The binder covers a largely helical surface of a CoA-binding protein from the Asgard group. At its centre are methionine, valine and tyrosine side chains, and around them runs a rim of charged residues and loops.

Target sequence: MSINADIVAIIKESETIAVVGASRHKEKAAHEVPEYLQSNGYKIIPVNPFADEILGEKAVANLGKIDQGVDIIQIFRPSEETPKIVAEAVKLKPKLIWLQLGIKNEEAKKIAEEHNIPFVMDRCLMMEHTKIFGRDKNIRISEL

The starting binder is a nanobody, numbered here sequentially along its chain: EVQLVESGGGLVQAGGSLRLSCVASGITDPNFAMAWYRQPPGNERDWVATIWREYTDYADSVKGRFTVSRDNAKNTLYLQMNSLEPEDTATYYCWDFRNKIWGQGTLVTVSS

Folding the sequences together gives this model.
């Protein structure tokens, strides 16, 4: 199912993305996707208790350590962990909670819905961002 | 320096098939995302297909007719286009997400 127009609008309007389970290891999806988003102008707040810095940004140990507004909370953690993570995420009142491709959980979805927070699971935010902005005249694209 | 070179375009009758290639030079990460876009005459560039790791995705207008794939040994991205329609007429471009670079494009013309 394609993401709906409301989700597309949020992606276009957002500036700050917290990434739960961000990785410092360049070969991991949890590094590649935030790297892409950062290169497209999003501020990344890495959430990882085992790293001091990811993508040139200071990491925080958990969502409770974030002391600024966050538009999107993106989650790169095993599906079974996501209900607890989403329960913490909703306290930040983000515009959108996103479980990355391969990560899905119906309990996590219900938690977000109960707090009226838009929710996406089992999709790659990088791949969806490209669909939105690859057609946008305002995206600068280097040509050969 | 990274370069992308598309090829395989040409004139084909409706219902026909073409296979486009995009040869990448200077790329050392075979798993990073790449995509095909197309620009119909007089129109904006539209997304066609993306490949990232083992995942693929397609625009609704091409699902079931087009297949994106790659050969890591040749650093080549492919687009197999079957059941072509006149509406598929466009210049086709490959896009590399990491380097943010386009190829030069290859023209596909589908005649009635």
């Amino acid at each position: 199912m394609s993401i709906n127009a409301d989700i597309v609008a949020i992606i276009k309007e957002s500036e700050t993305i917290a990434v739960v389970g961000a990785s410092r290891h360049k070969e991991k999806a949890a590094h590649e996707v935030p790297e892409y988003l950062q290169s497209n102008g999003y501020k990344i707040i890495p959430v990882n208790p085992f790293a001091d810095e990811i993508l040139g940004e200071k990491a925080v140990a958990n969502l409770g350590k974030i002391d600024q507004g966050v538009d999107i909370i993106q989650i790169f953690r095993p599906s079974e962990e996501t209900p607890k993570i989403v329960a913490e995420a909703v306290k930040l009142k983000p515009k959108l909670i996103w479980l990355q491709l391969g990560i899905k959980n119906e309990e996590a979805k219900k938690i977000a819905e109960e707090h009226n927070i838009p929710f996406v699971m089992d999709r790659c935010l990088m791949m969806e961002h490209t669909k939105i902005f690859g057609r946008d005249k305002n995206i600068r694209i280097s040509e050969l | 320096e990274v370069q992308l070179v598309e090829s395989g375009g040409g004139l084909v009758q409706a219902g026909g098939s073409l296979r486009l290639s995009c040869v990448a030079s200077g790329i050392t990460d075979p798993n990073f995302a790449m995509a095909w876009y197309r620009q119909p005459p007089g129109n904006e560039r539209d997304w066609v297909a993306t490949i990232w790791r083992e995942y693929t995705d397609y625009a609704d207008s091409v699902k079931g007719r087009f297949t994106v794939s790659r050969d890591n040994a040749k650093n080549t991205l492919y687009l197999q286009m079957n059941s072509l329609e006149p509406e598929d007429t466009a210049t086709y471009y490959c896009w590399d997400f990491r380097n943010k670079i386009w190829g030069q494009g290859t023209l596909v013309t589908v005649s009635s």

All structures are computer models, and every outcome is estimated from their interfaces rather than measured.

At the outset, the binder's CDR2 sets W52 against target A29, V33, L101, C124, M126 and M127, with R53 and D57 forming salt bridges on either side. CDR3 reaches target Y36 and S39, while the framework meets T130, K131 and the loop beyond. Each candidate is made from, and compared with, the best design so far, called the template.

## Candidate 1: D57N/F97S

With D57N/F97S, predicted affinity is essentially unchanged. In CDR2, N57 gives up a salt bridge to target K131 but replaces a like-charge approach to E128 with a hydrogen bond. In CDR3, S97 keeps target Y36 and loses M126 and T130, while binder T50 gains a hydrogen bond to T130. Gains and losses may cancel, and the template stays.

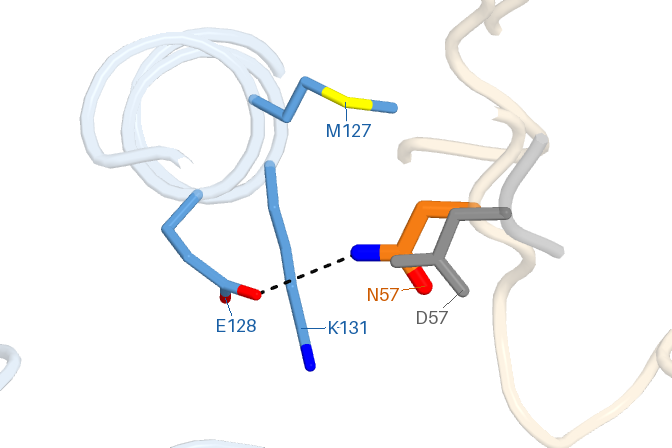
D57N near target M127, E128 and K131, with the old side chain gray, the new one orange and target residues blue. Dashes in these pictures mark polar contacts in a single prediction; a bond that most other predictions lack is treated as absent in the text.

## Candidate 2: R53S/Y55N

Predicted affinity decreases sharply with R53S/Y55N, and no reliable binding arrangement emerges. In the template, R53 pairs with target E32 and hydrogen-bonds to the E27 backbone, while Y55 rests on L101. The short, neutral replacements probably cannot maintain these CDR2 contacts.

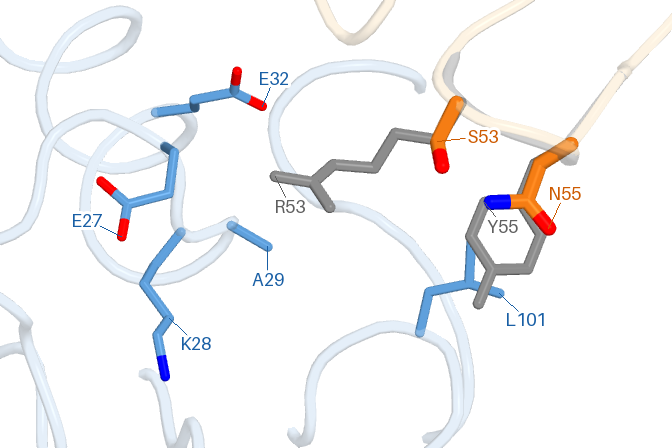
R53S/Y55N laid onto the template's pose, near target E27, A29, E32 and L101.

## Candidate 3: R53W/K100Y

The pair R53W/K100Y brings a large decrease in predicted affinity, leaving the binder's placement uncertain. Tryptophan lacks the charge that R53 offers target E32, and tyrosine replaces a CDR3 lysine that hydrogen-bonds to target S39. Either could be responsible, though a neutral residue at 53 is shared with the previous candidate.

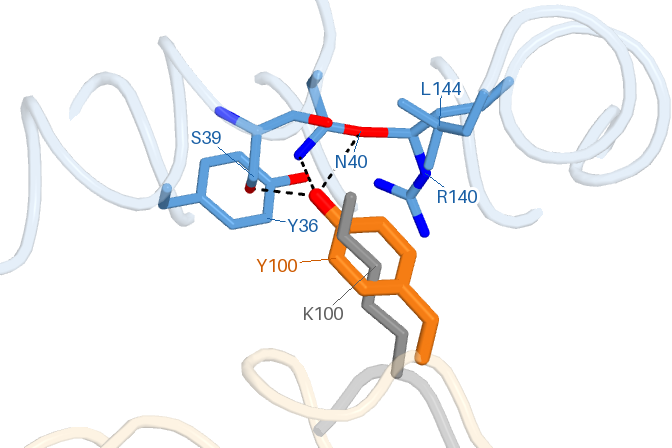
K100Y near target Y36, S39 and N40.

## Candidate 4: W52K/K100T

For W52K/K100T, predicted affinity decreases steeply, and the complex cannot be modelled with confidence. Lysine puts a flexible, charged chain where the broad W52 ring covers the hydrophobic patch around target M126 and M127. That mismatch is a likely cause, although T100 may also forfeit the bonds to target S39.

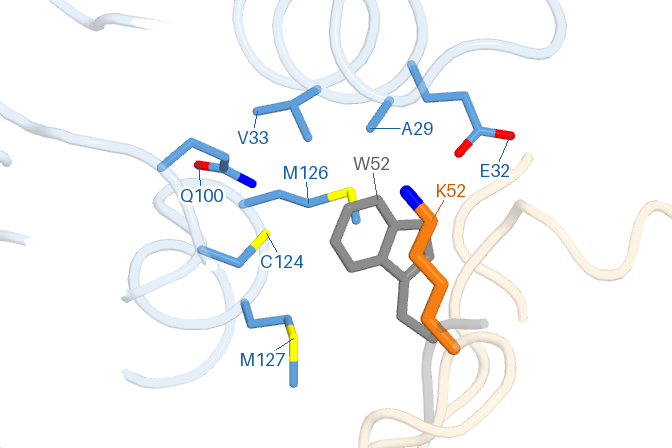
W52K laid onto the template's pose, near target A29, V33, M126 and M127.

## Candidate 5: N31R/A33L

The CDR1 substitutions N31R/A33L leave predicted affinity about level. Position 31 makes no lasting target contact as either residue. A33 only grazes target M126, whereas L33 reaches Y36, M126 and T130. Binder F97 meanwhile loses M126 and Y37 loses T130, so leucine may mostly redistribute contacts. Neither substitution is kept.

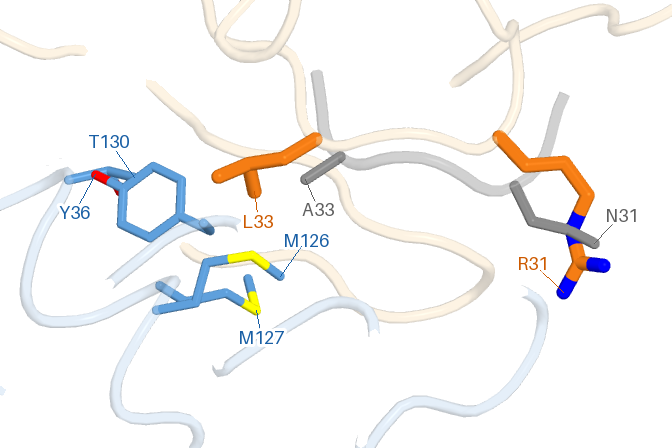
N31R/A33L, with target Y36, M126, M127 and T130.

## Candidate 6: A33I/R53K

Predicted affinity increases with A33I/R53K. I33 lies against target Y36, M126 and T130, as leucine did, and also reaches M127. K53 preserves the salt bridge to target E32 and the hydrogen bond to the E27 backbone, and binder T50 gains a hydrogen bond to T130. Fuller hydrophobic packing with the charge retained is a plausible explanation, though neither substitution is tested alone. This candidate becomes the template.

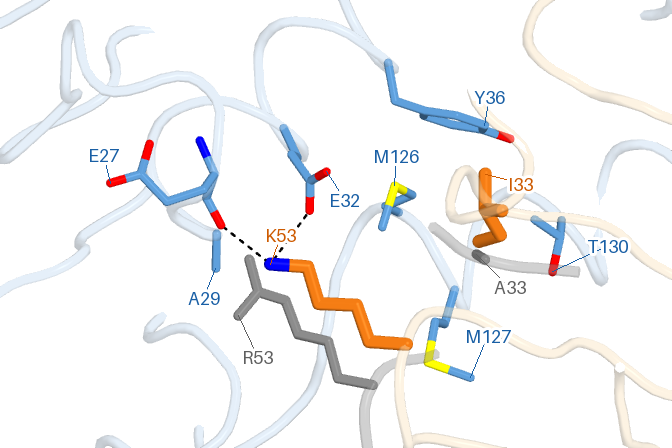
A33I/R53K among target E27, E32, Y36, M126, M127 and T130.

## Candidate 7: W52K/D57N

Introducing W52K/D57N greatly decreases predicted affinity, and no dependable pose is found. The ring over the target's methionines is removed, along with the charge that pairs with target K131. Since D57N was tolerated in candidate 1 and W52K recurs from candidate 4, loss of the tryptophan is the likelier cause.

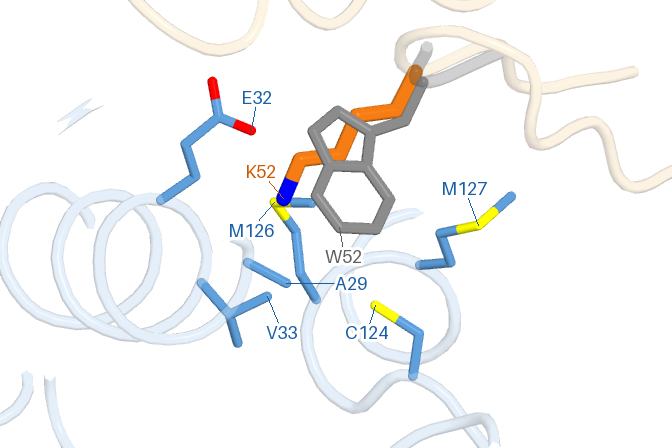
W52K laid onto the template's pose, near target E32, C124, M126 and M127.

## Candidate 8: F97Y/K100I

Predicted affinity holds roughly steady with F97Y/K100I. The binder shifts, and Y97 keeps target Y36, exchanges T130 and F133 for S39, and hydrogen-bonds to E35. I100 loses the lysine's bond to S39, and binder R98 loses its salt bridge to E35. The tyrosine's new contacts may offset these losses. The template is retained.

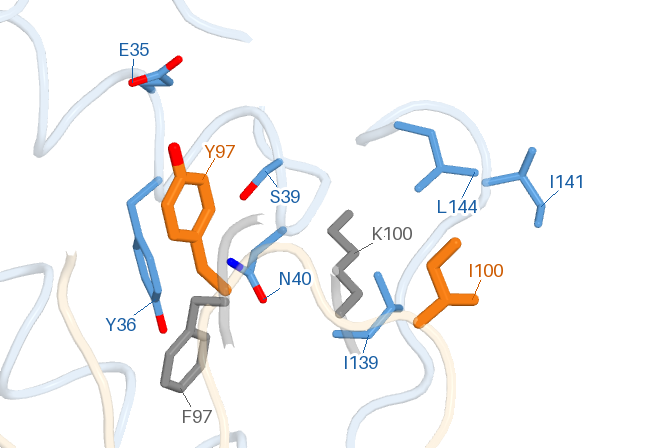
F97Y/K100I near target E35, Y36, S39 and L144.

## Candidate 9: T56N/F97L

A large decrease in predicted affinity follows T56N/F97L. CDR2 position 56 only brushes target M127, before and after. L97 still meets target Y36 and T130 but no longer F133, and binder I33 loses Y36. These modest changes do not fully explain so large a drop.

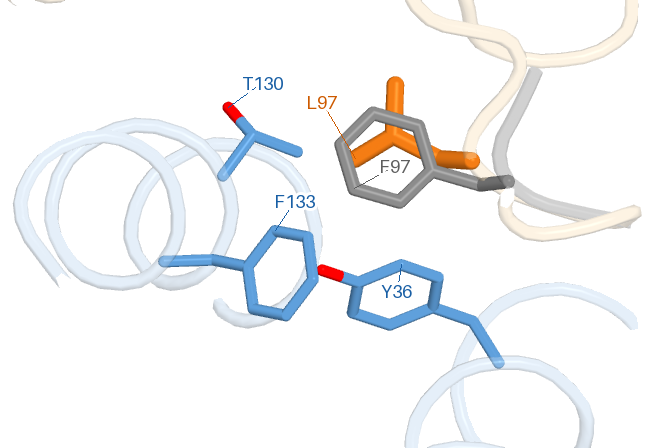
F97L beside target Y36, T130 and F133.

## Candidate 10: D57Y/K100S

With D57Y/K100S, predicted affinity decreases. Y57 lies against target M127 and K131 but cannot form the aspartate's salt bridge, and S100 no longer holds target S39. Each position has changed before without a net cost, so the decline may reflect polar contacts lost at both with too little in return.

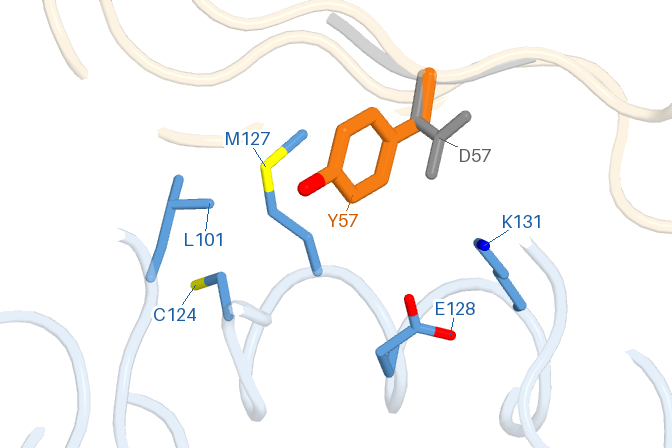
D57Y near target M127, E128 and K131.

## Candidate 11: I33N/T50D

Predicted affinity decreases heavily for I33N/T50D, with no trustworthy placement of the binder. In the template, both I33 and CDR2's T50 touch target M127 and T130. An amide and a carboxylate would have to shed water to sit on this largely nonpolar surface, probably at a considerable cost.

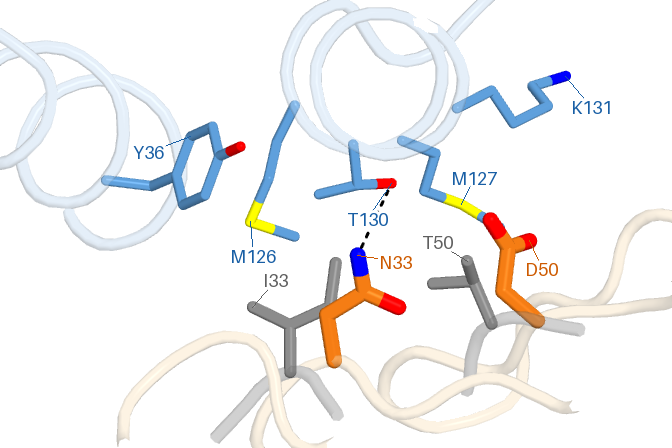
I33N/T50D near target Y36, M126, M127 and T130.

## Candidate 12: D57S/R98L

The substitutions D57S/R98L decrease predicted affinity. S57 scarcely reaches target K131, and L98 in CDR3 touches target E35 without the arginine's complementary charge. Both salt bridges disappear, as does the hydrogen bond from binder Y37 to the T130 backbone. The combined loss may explain the result.

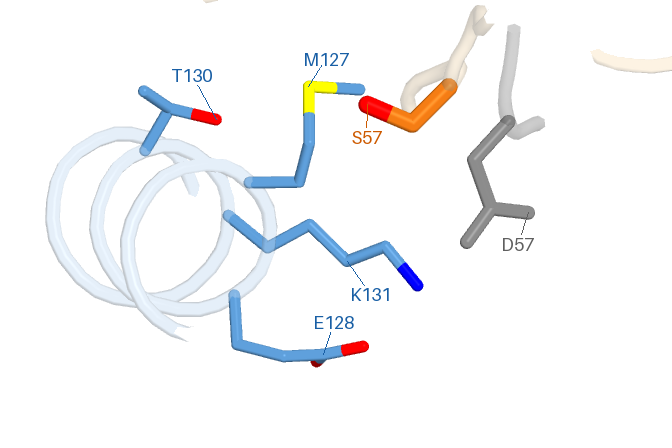
D57S near target M127, E128 and K131.

## Candidate 13: Y55R/F97E

Predicted affinity decreases when Y55R/F97E is introduced. R55 keeps target L101 but loses M127, while E97 keeps Y36 and T130 but loses F133. The binder shifts, and its I33 parts from Y36 and T130. Charges in place of aromatic rings may suit the edges of the hydrophobic patch poorly.

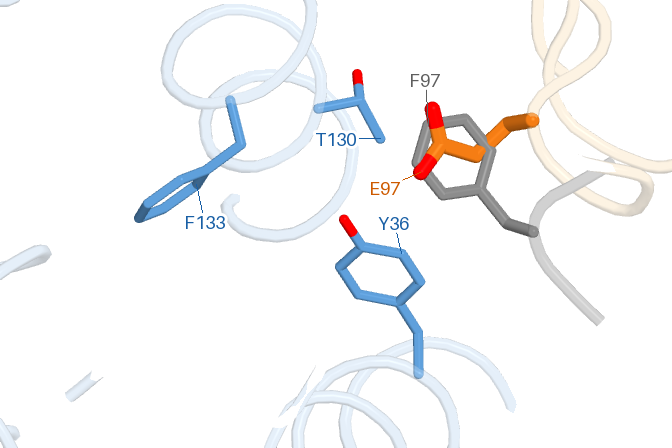
F97E beside target Y36, T130 and F133.

## Candidate 14: F97N/R98Q

For F97N/R98Q, the decrease in predicted affinity is large. N97 retains only target Y36, and Q98 loses the salt bridge to E35. Target F133 also separates from binder Y37, W95 and W102. New hydrogen bonds from binder K100 and W102 apparently do not make up for this loosened aromatic cluster.

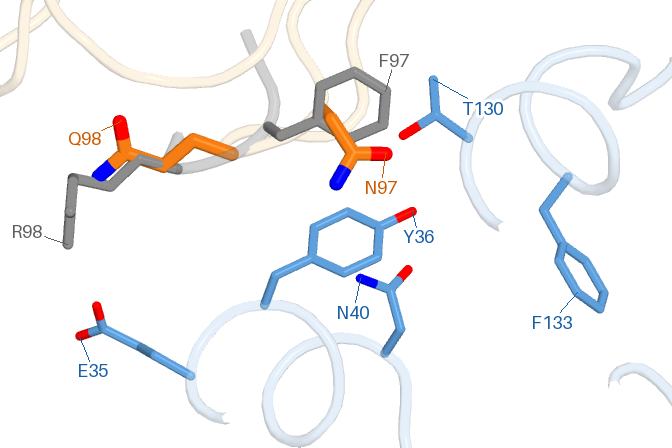
F97N/R98Q near target E35, Y36, T130 and F133.

## Candidate 15: M34Q/N99D

With M34Q/N99D, predicted affinity increases. Neither position 34 in CDR1 nor 99 in CDR3 makes a persistent target contact, before or after. Framework E44 gains contact with target K137, but the contacts offer little explanation, and an indirect effect on loop shape is only a possibility. Both substitutions pass into the new template.

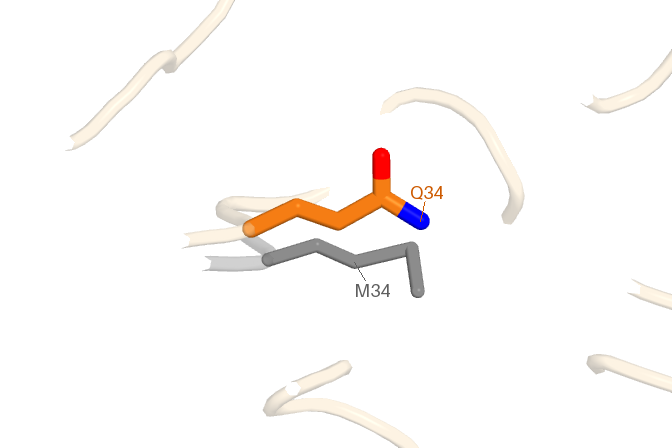
M34Q, with no target residue close enough to be drawn.

## Candidate 16: T50W/I101Y

Predicted affinity decreases greatly with T50W/I101Y. W50 reaches target M126 as well as M127 and T130, but loses the threonine's hydrogen bond. In CDR3, Y101 exchanges target S142 for N138, I139 and R140. The binder moves and its I33 loses Y36, M126 and M127, suggesting that the added bulk displaces existing packing.

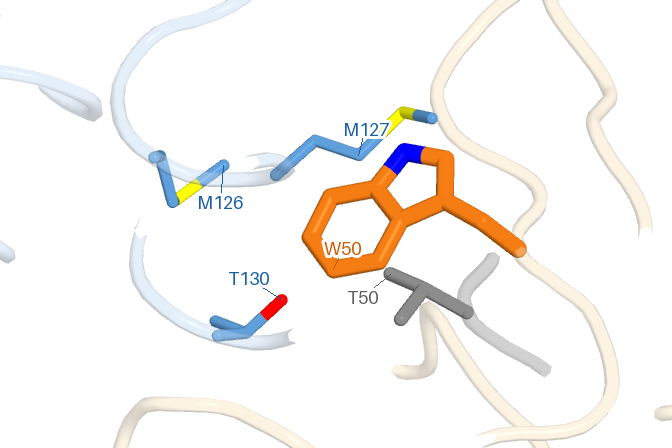
T50W beside target M126, M127 and T130.

## Candidate 17: I33D/D57T

The pair I33D/D57T sharply decreases predicted affinity, and the model settles on no credible arrangement. Aspartate brings a charge to the site where I33 meets target Y36 and the methionines, while threonine cannot form a salt bridge with K131. As in candidate 11, a polar residue at 33 is a likely contributor.

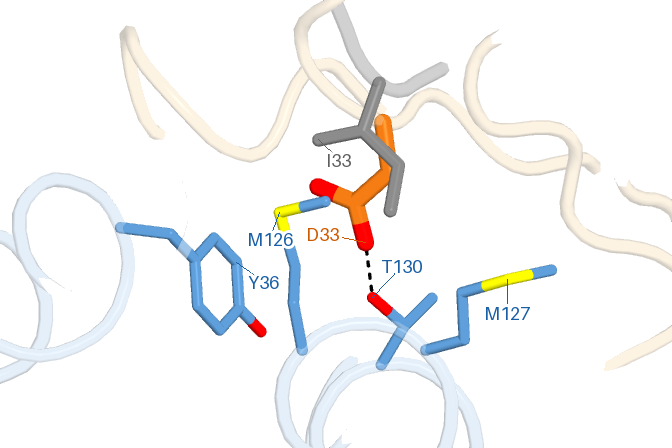
I33D near target Y36, M126, M127 and T130.

## The resulting design

The best design is candidate 15, which carries A33I/M34Q/R53K/N99D. Its predicted affinity is far above that of the starting nanobody, and its interface is modelled with confidence.

Final sequence: EVQLVESGGGLVQAGGSLRLSCVASGITDPNFIQAWYRQPPGNERDWVATIWKEYTDYADSVKGRFTVSRDNAKNTLYLQMNSLEPEDTATYYCWDFRDKIWGQGTLVTVSS

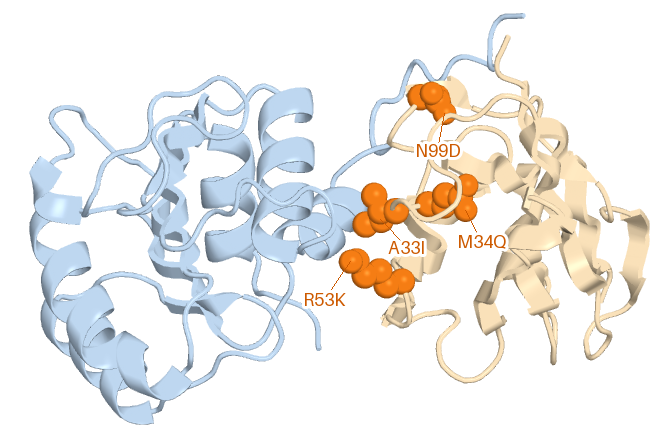
The final complex, with the target pale blue, the binder pale orange and side chains that differ from the start as orange spheres.

## What the target asks of a binder

Since substitutions come in pairs, preferences at single positions remain inferences. The predictions favor hydrophobic cover over target M126, M127 and Y36, supplied by tryptophan at binder position 52 and isoleucine at 33. Beside them, a small threonine at 50 bonds to target T130 and Y55 covers L101. At 97, only another aromatic residue holds predicted affinity once I33 is present, although serine is tolerated in the starting design.

At the rim, the models favor a positive residue at binder position 53 for target E32. The contacts of binder D57 with K131, R98 with E35 and K100 with S39 appear useful but exchangeable when other bonds compensate. Q34 and D99 are favored together, for reasons that remain unclear.

The predictions argue against lysine at 52, polar residues at 33, charge or bulk at 50, a neutral residue at 53, and giving up several rim contacts without replacement.